# Side-chain replacements in a minibinder against chorismate lyase

The target was chorismate lyase from Streptomyces.

Target sequence: MLVCADGSTTVLLDALIGEPVSVQVDHQRRVPAARIRHIGCHILGASPDALVIDRQSSILTSGKDVISVNRVVIAGRDSQKLIPPLEQPLGPYLKTAGFTLTREPIAVSRDIWPLDSAAPECVSKKYIINCGSAGRVYVHEMFNPGFVPLRRDGSSV

Starting minibinder sequence: SRRRRRQRLIARLRFFILFYEQFIEELERLAEEGGEENQEFAEELREQYEEAKRLLRRLLAEQ

A model of the two together, with the target as the first chain:
Amino acid sequence: MLVCADGSTTVLLDALIGEPVSVQVDHQRRVPAARIRHIGCHILGASPDALVIDRQSSILTSGKDVISVNRVVIAGRDSQKLIPPLEQPLGPYLKTAGFTLTREPIAVSRDIWPLDSAAPECVSKKYIINCGSAGRVYVHEMFNPGFVPLRRDGSSV
Amino acid sequence: SRRRRRQRLIARLRFFILFYEQFIEELERLAEEGGEENQEFAEELREQYEEAKRLLRRLLAEQ
């Protein structure tokens, strides 16, 4: 599991910077897949009336700097079991819960970083975590350009 | 404050370097399969990666 919220990269950087990272869940709700039809129905394959979990979260340093913002949409027969506890990152949770996991990349692209009024560009990743018969998880990660820059001179840091 | 700013820069460079190294195979595959925009995106990230390594090496050498 490469670059996900729990990826070895974030754990290694915690050790290197001497600070653990934390997860802040900003929003979580259950909605019919039809309300987010492209993700719920087309990408995840849910029936239009099926309830999916739509969760938005942030990964933070201990100093409250946001490393990434993430949208997670969970669909499937056992989708409730795929919801991490509030403070636990998705990837480690799924591994320790014993689900069979495969990762299906969708895209890597430029996006607009939403937490800065200057609207700078950022790196964006989209992928599916396939949890077998338990369900499927859509992940959209956007990375703070202060941590993952796109330009040689992104800032004069 | 100056020392703290330098350490923060070092940490951010190390984070980006590790991020890119774990990501590089997926990025290269997308560049090979995609059009010119994907190739330019991959090249831009590779440039940032090489610059990050150079800058980190310089900062660590200054002690």
């Amino acid at each position: 599991m490469l670059v996900c919220a729990d990826g070895s990269t974030t754990v290694l950087l915690d050790a290197l910077i001497g600070e653990p990272v934390s997860v802040q869940v900003d929003h979580q709700r259950r909605v019919p897949a039809a309300r987010i039809r492209h993700i719920g129905c087309h990408i995840l394959g849910a029936s239009p009336d099926a309830l999916v979990i739509d969760r938005q979260s942030s990964i933070l340093t201990s100093g409250k700097d946001v490393i990434s913002v993430n949208r997670v949409v969970i669909a499937g027969r056992d989708s409730q079991k795929l919801i991490p506890p509030l403070e636990q990152p998705l990837g480690p949770y799924l591994k320790t819960a014993g689900f069979t996991l495969t990762r299906e990349p969708i895209a890597v692209s430029r996006d607009i970083w939403p937490l800065d009024s200057a609207a700078p560009e950022c790196v964006s990743k989209k992928y599916i975590i396939n949890c077998g018969s338990a369900g499927r998880v859509y992940v959209h990660e956007m990375f703070n350009p202060g941590f993952v820059p796109l330009r040689r001179d992104g800032s004069s840091v | 404050s100056r020392r703290r700013r330098r350490q923060r820069l070092i940490a951010r460079l190390r984070f980006f370097i590790l991020f890119y190294e774990q990501f590089i195979e997926e990025l290269e595959r997308l560049a090979e399969e995609g059009g010119e925009e994907n190739q330019e995106f991959a090249e831009e990230l590779r440039e940032q990666y090489e610059e990050a390594k150079r800058l980190l090496r310089r900062l660590l050498a200054e002690q």

All structures and binding outcomes here were predicted by computation, and none was measured experimentally.

## Round 1: Arg12→Trp

Arg12→Trp, in the binder's first helix, ranked worse than the starting design. A flexible, charged side chain became a bulky aromatic one, but neither design could be placed reliably on the target, so contacts offered no explanation. The starting design remained the incumbent, the best design so far.

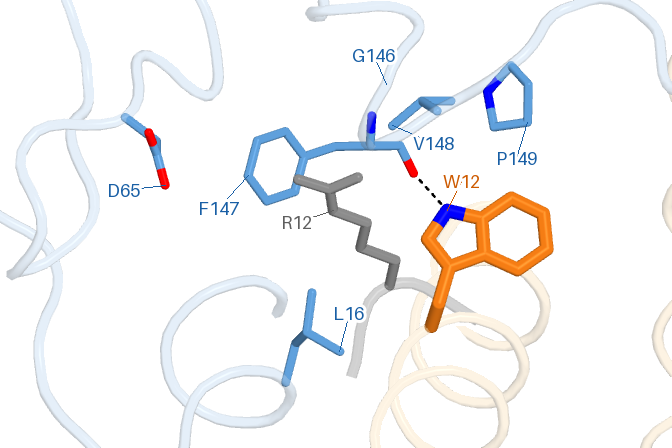
Arg12→Trp, with the old side chain in gray, the new one in orange and target residues, including Gly146, Phe147 and Val148, in blue. Throughout, dashed lines are the polar contacts of just the one model drawn; a bond that most other predictions lack is treated as absent in the text.

## Round 2: Phe41→Ala

Phe41→Ala, in the second helix, gave a poorer predicted binder and was discarded. Alanine suits a helix but offers far less nonpolar surface than phenylalanine. That loss may have mattered, although the binding geometry remained uncertain.

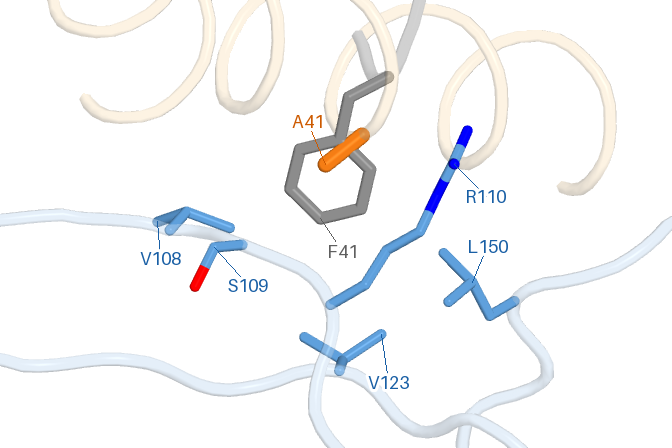
Phe41→Ala with target residues Val108, Ser109, Arg110, Val123 and Leu150.

## Round 3: Leu18→Phe + Leu45→His

Leu18→Phe + Leu45→His was predicted to be deleterious, and both leucines stayed. The pair enlarged a side chain in the first helix and made one in the second more polar. Without a dependable model of the complex, their effects could not be told apart.

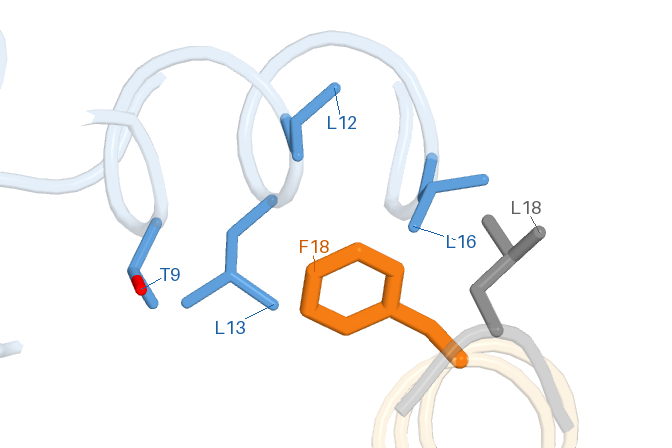
Leu18→Phe with target residues Thr9, Leu12, Leu13 and Leu16.

## Round 4: Phe15→His + Glu44→Lys

Phe15→His + Glu44→Lys was expected to reduce affinity and was set aside. It put a more polar ring on the first helix and reversed a charge on the second. Either could have been responsible, and the binder's placement was still unresolved.

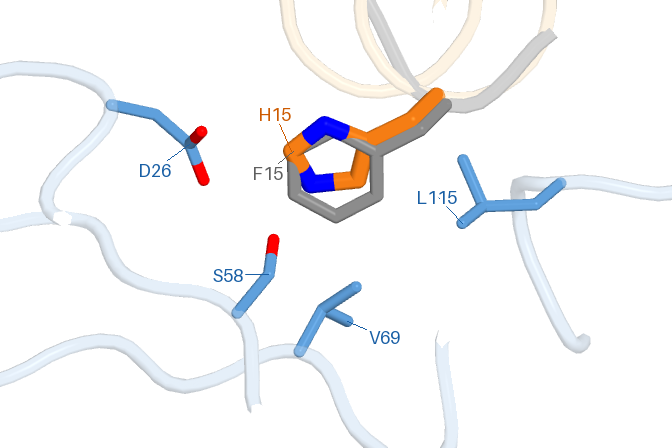
Phe15→His, with the old binder laid onto the new pose, and target residues Asp26, Ser58, Val69 and Leu115.

## Round 5: Phe15→Pro

With Phe15→Pro, the design was predicted to bind more weakly, so the starting sequence stood. No trustworthy contacts were available, but proline lacks the backbone amide hydrogen needed for helical hydrogen bonding and may have distorted the first helix.

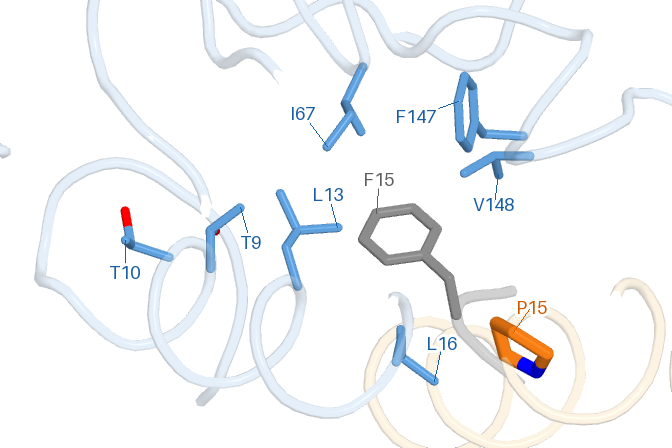
Phe15→Pro with target residues including Thr9, Leu13, Ile67 and Val148.

## Round 6: Phe19→Met

Phe19→Met, in the first helix, ranked better and became the incumbent. The binder now adopted a well-defined position, with Met19 resting against the target's Phe143. Flexible methionine may have fitted this nonpolar surface more easily than a rigid ring, although Phe19 had no reliable contacts for comparison.

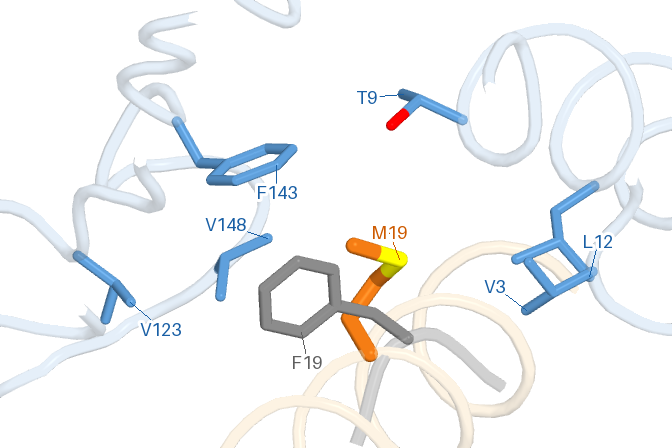
Phe19→Met with target residues including Val123, Phe143 and Val148.

## Round 7: Glu44→Lys

Glu44→Lys, this time alone, produced a far poorer predicted binder and was rejected. In the incumbent, Glu44 formed a salt bridge with Arg110 on a target strand. With lysine, the binder no longer had a reliable placement, plausibly because attraction to the arginine had turned into repulsion.

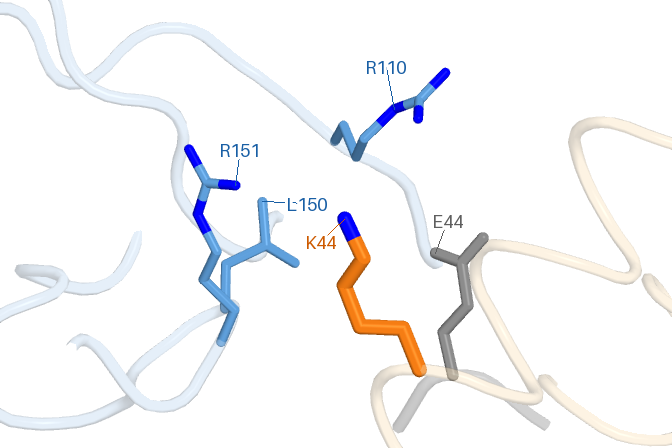
Glu44→Lys with target residues Arg110, Leu150 and Arg151.

## Round 8: Leu55→Ile

Leu55→Ile was predicted to be neutral and was not adopted. Neither isomer, late in the second helix, touched the target consistently. Elsewhere, Phe15 gained contact with the target's Ile67 and Leu18 with the target's Leu12, without evident benefit.

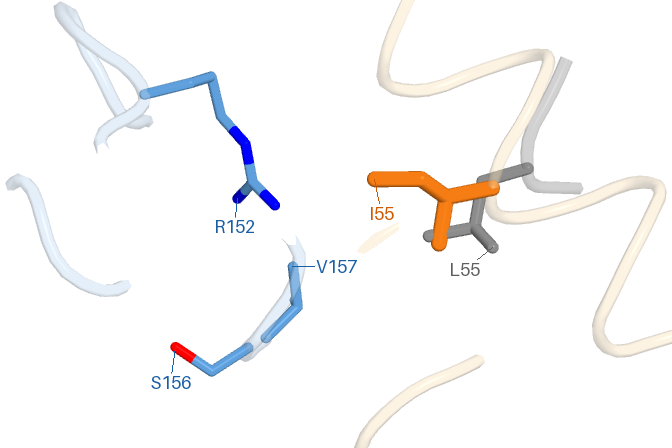
Leu55→Ile with target residues Arg152, Ser156 and Val157.

## Round 9: Glu26→Asp + Gln48→Leu

Glu26→Asp + Gln48→Leu was expected to enhance affinity greatly, and both replacements were carried forward. In the first helix, Glu26 had lain against the target's Pro105, Val108 and Lys125. The shorter Asp26 kept the proline contact and formed a salt bridge with the target's Arg103, suggesting a better-placed carboxylate.

In the second helix, Gln48 had touched the target's Leu150, whereas Leu48 also reached its Arg151 and Arg152. In addition, Gln22 gained a hydrogen bond to the target's Lys125, and Arg29 settled against the target's Pro105. Because the replacements came together, neither could be credited alone.

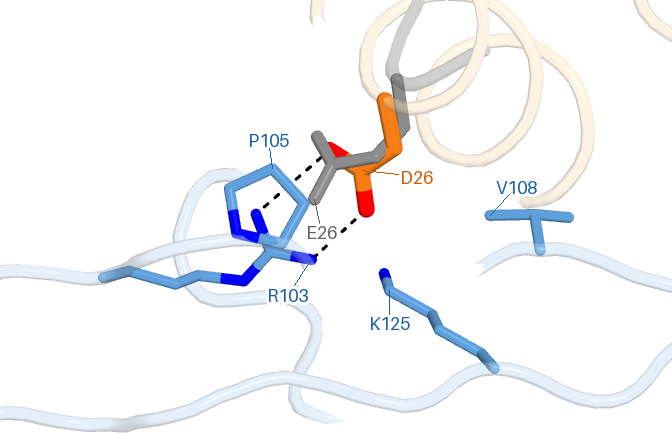
Glu26→Asp with target residues Arg103, Pro105, Val108 and Lys125.

## Round 10: Phe23→Tyr + Glu44→Asp

Phe23→Tyr + Glu44→Asp ranked worse, leaving the incumbent in place. Like phenylalanine, Tyr23 in the first helix sat among the target's Val108, Val123, Lys125, Phe143 and Val148, and Asp44 preserved the salt bridge to the target's Arg110. However, Gln22 lost its hydrogen bond to the target's Lys125. Either the added hydroxyl or the shortened acid might have shifted the fit.

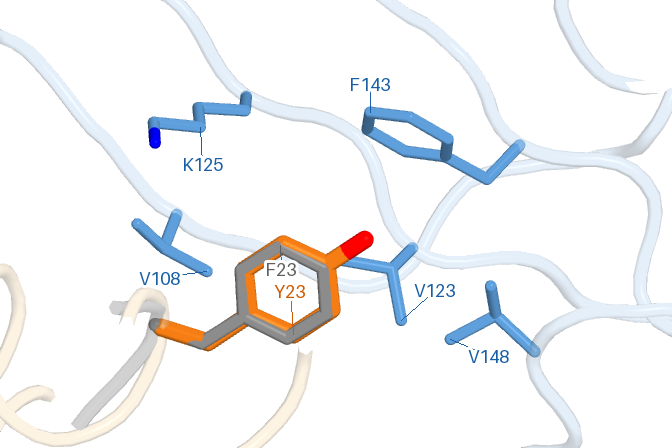
Phe23→Tyr with target residues Val108, Val123, Lys125, Phe143 and Val148.

## Round 11: Arg12→Gln

Arg12→Gln left predicted binding about the same, and arginine was retained. Arg12 had leaned on Phe147 in a target loop, while glutamine made no lasting contact. The arginine's contact therefore appeared to contribute little.

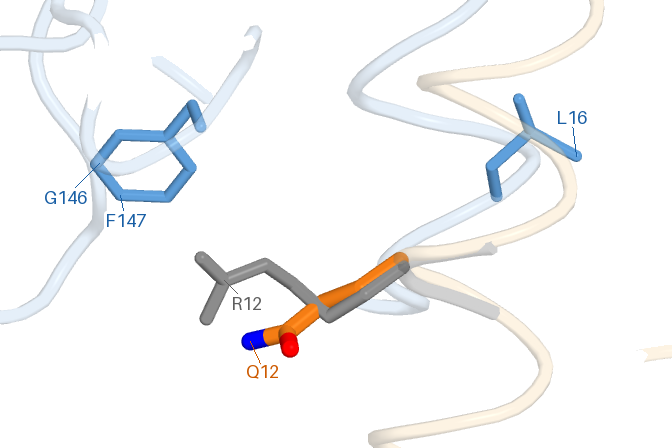
Arg12→Gln with target residues Leu16, Gly146 and Phe147.

## Round 12: Phe23→Asp

Phe23→Asp was predicted to be strongly deleterious and was discarded. Aspartate still touched the target's Val108 and Lys125, even forming a salt bridge with the lysine, but lost the ring's contacts with the target's Val123, Phe143 and Val148. The new ion pair probably could not repay the lost packing and the cost of stripping water from a carboxylate in a largely hydrophobic site.

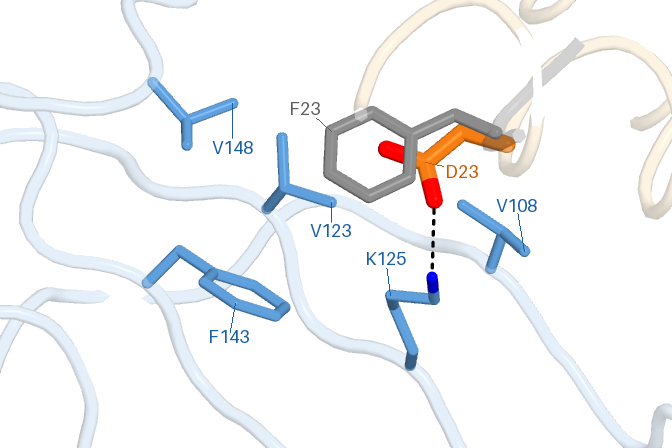
Phe23→Asp with target residues Val108, Val123, Lys125, Phe143 and Val148.

## Round 13: Leu48→Asp

The Leu48→Asp variant was predicted to bind more tightly and took over as the incumbent. Leucine had spread across Leu150, Arg151 and Arg152 of the target. Aspartate touched only the target's Arg151 but added a salt bridge to it, while Arg29 gained a hydrogen bond to the target's backbone at Arg103. Beside this arginine-bearing loop, a complementary charge seemed more valuable than broader nonpolar contact.

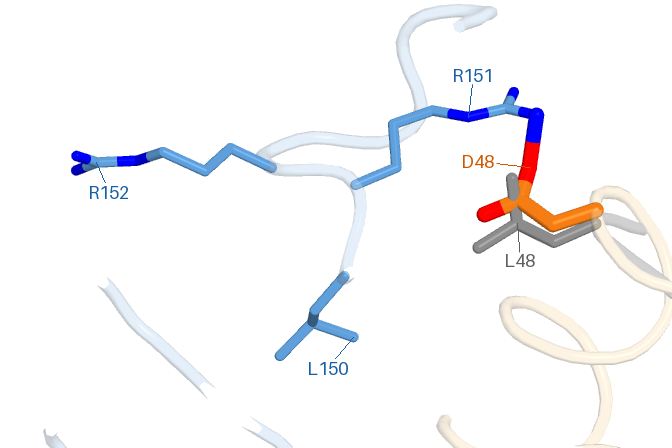
Leu48→Asp with target residues Leu150, Arg151 and Arg152.

## Round 14: Leu30→Ile + Glu62→Met

Leu30→Ile + Glu62→Met yielded a poorer predicted binder and was dropped. Both isomers at position 30, in the first helix, lay along the target strand at Pro105, Ile106 and Ala107, and neither residue at position 62 engaged the target steadily. The target's Lys125 gained a salt bridge with the binder's Asp26 but lost its hydrogen bond with the binder's Gln22. Isoleucine's β-branch may have suited the helix less well, though this round did not isolate it.

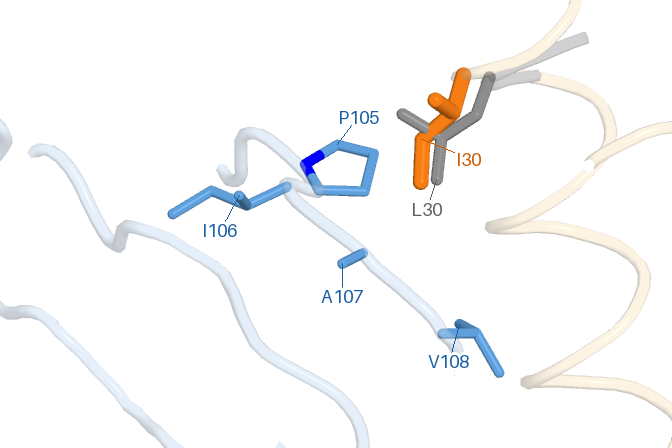
Leu30→Ile with target residues Pro105, Ile106, Ala107 and Val108.

## Round 15: Asn38→Gln

Asn38→Gln, in the second helix, ranked far worse and was rejected. Neither amide had a persistent target contact, so the effect was presumably indirect. Arg14 lost contact with the target's Leu16, and Phe15 with the target's Thr9 and Ile67, although Asp26 gained a salt bridge to the target's Lys125. The longer side chain may have altered how the binder's helices sat together.

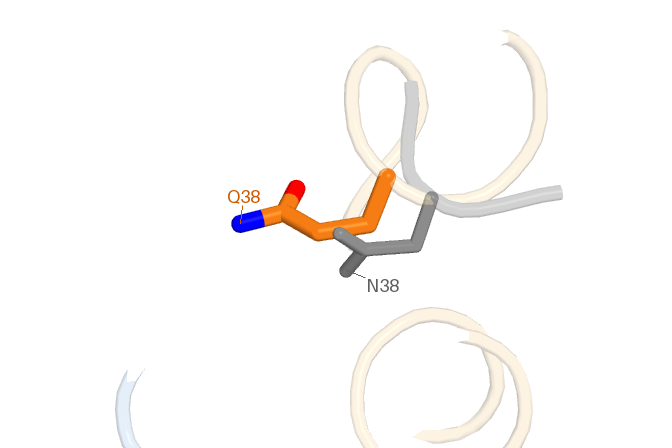
Asn38→Gln, with no target residue near enough to be drawn.

## Round 16: Leu30→Ile + Asp48→Leu

Leu30→Ile + Asp48→Leu was expected to reduce affinity sharply, and the incumbent was kept. Ile30 retained leucine's partners, while Leu48 touched the target's Leu150 and Arg152 but could not form the salt bridge to its Arg151. The binder's Glu51 also lost its bridge to that arginine, and Met19 parted from the target's Val148, though Asp26 again paired with the target's Lys125.

Undoing round 13 probably explained part of the decline. Its greater size here suggested that Ile30 carried a cost of its own.

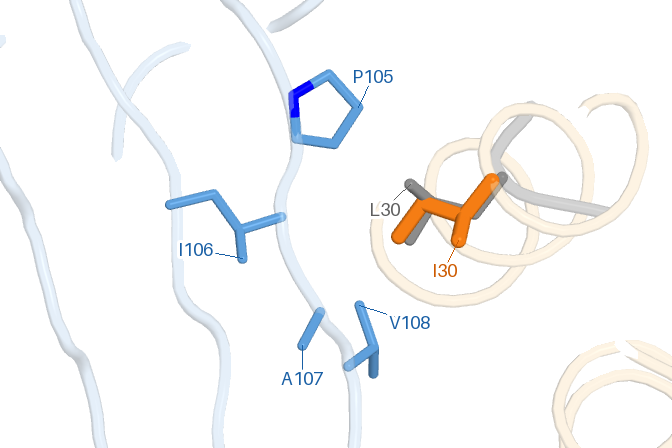
Leu30→Ile with target residues Pro105, Ile106, Ala107 and Val108.

## Round 17: Ala31→Leu

With Ala31→Leu, in the first helix, the design was predicted to bind more weakly, and alanine stayed. Neither side chain made steady contact with the target, yet Glu51 lost its salt bridge to the target's Arg151. The added bulk might have displaced the second helix, but the contacts did not establish a cause.

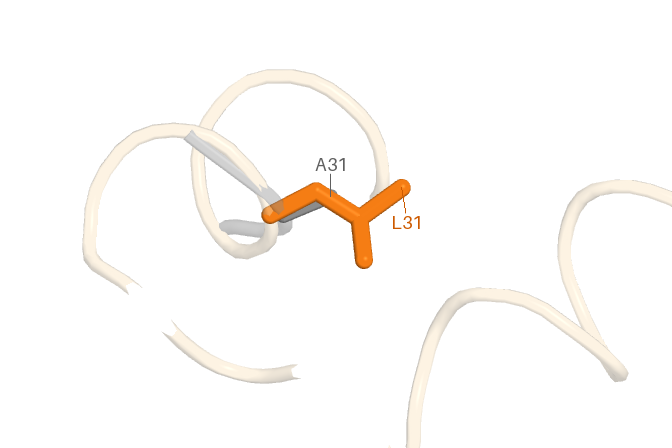
Ala31→Leu, with no target residue near enough to be drawn.

## What the target wanted from a binder

The best design was that of round 13, which carried Phe19→Met + Glu26→Asp + Gln48→Asp relative to the start. It ranked far better than the starting design, and its interface was predicted with confidence.

Final sequence: SRRRRRQRLIARLRFFILMYEQFIEDLERLAEEGGEENQEFAEELREDYEEAKRLLRRLLAEQ

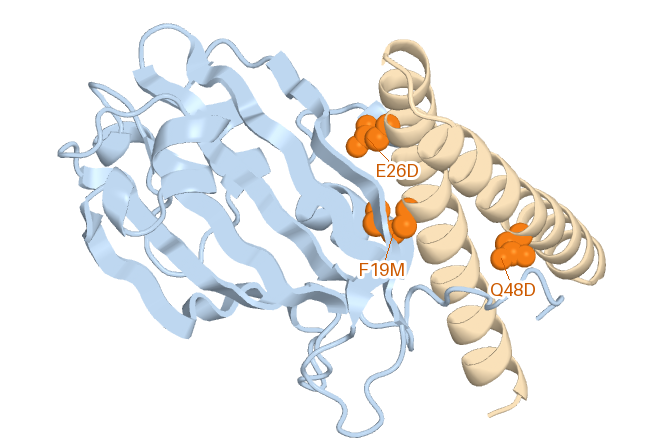
The whole final complex, with the target in pale blue, the binder in pale orange and the side chains that differ from the start as orange spheres.

The predictions favored a hydrophobic center on the binder's first helix: an aromatic ring at position 23 and flexible methionine at 19, both against the target's Phe143 and Val148. Nonpolar side chains extended this surface, with Phe15 on the target's Thr9, Leu13 and Ile67, Leu30 along its Pro105 to Ala107, and the second helix's Phe41 against its Val108 and Leu150.

Around that center, the predictions favored acids facing the target's arginines. The binder's Asp26 paired with the target's Arg103, Glu44 with the target's Arg110, and Asp48 and Glu51 with the target's Arg151.

They argued against an acid at position 23, a positive charge at 44 and, on less certain structural evidence, proline at 15, tryptophan at 12, alanine at 41 and isoleucine at 30. They also favored leaving Ala31 and Asn38 unchanged, since enlarging either weakened predicted binding even though neither steadily touched the target.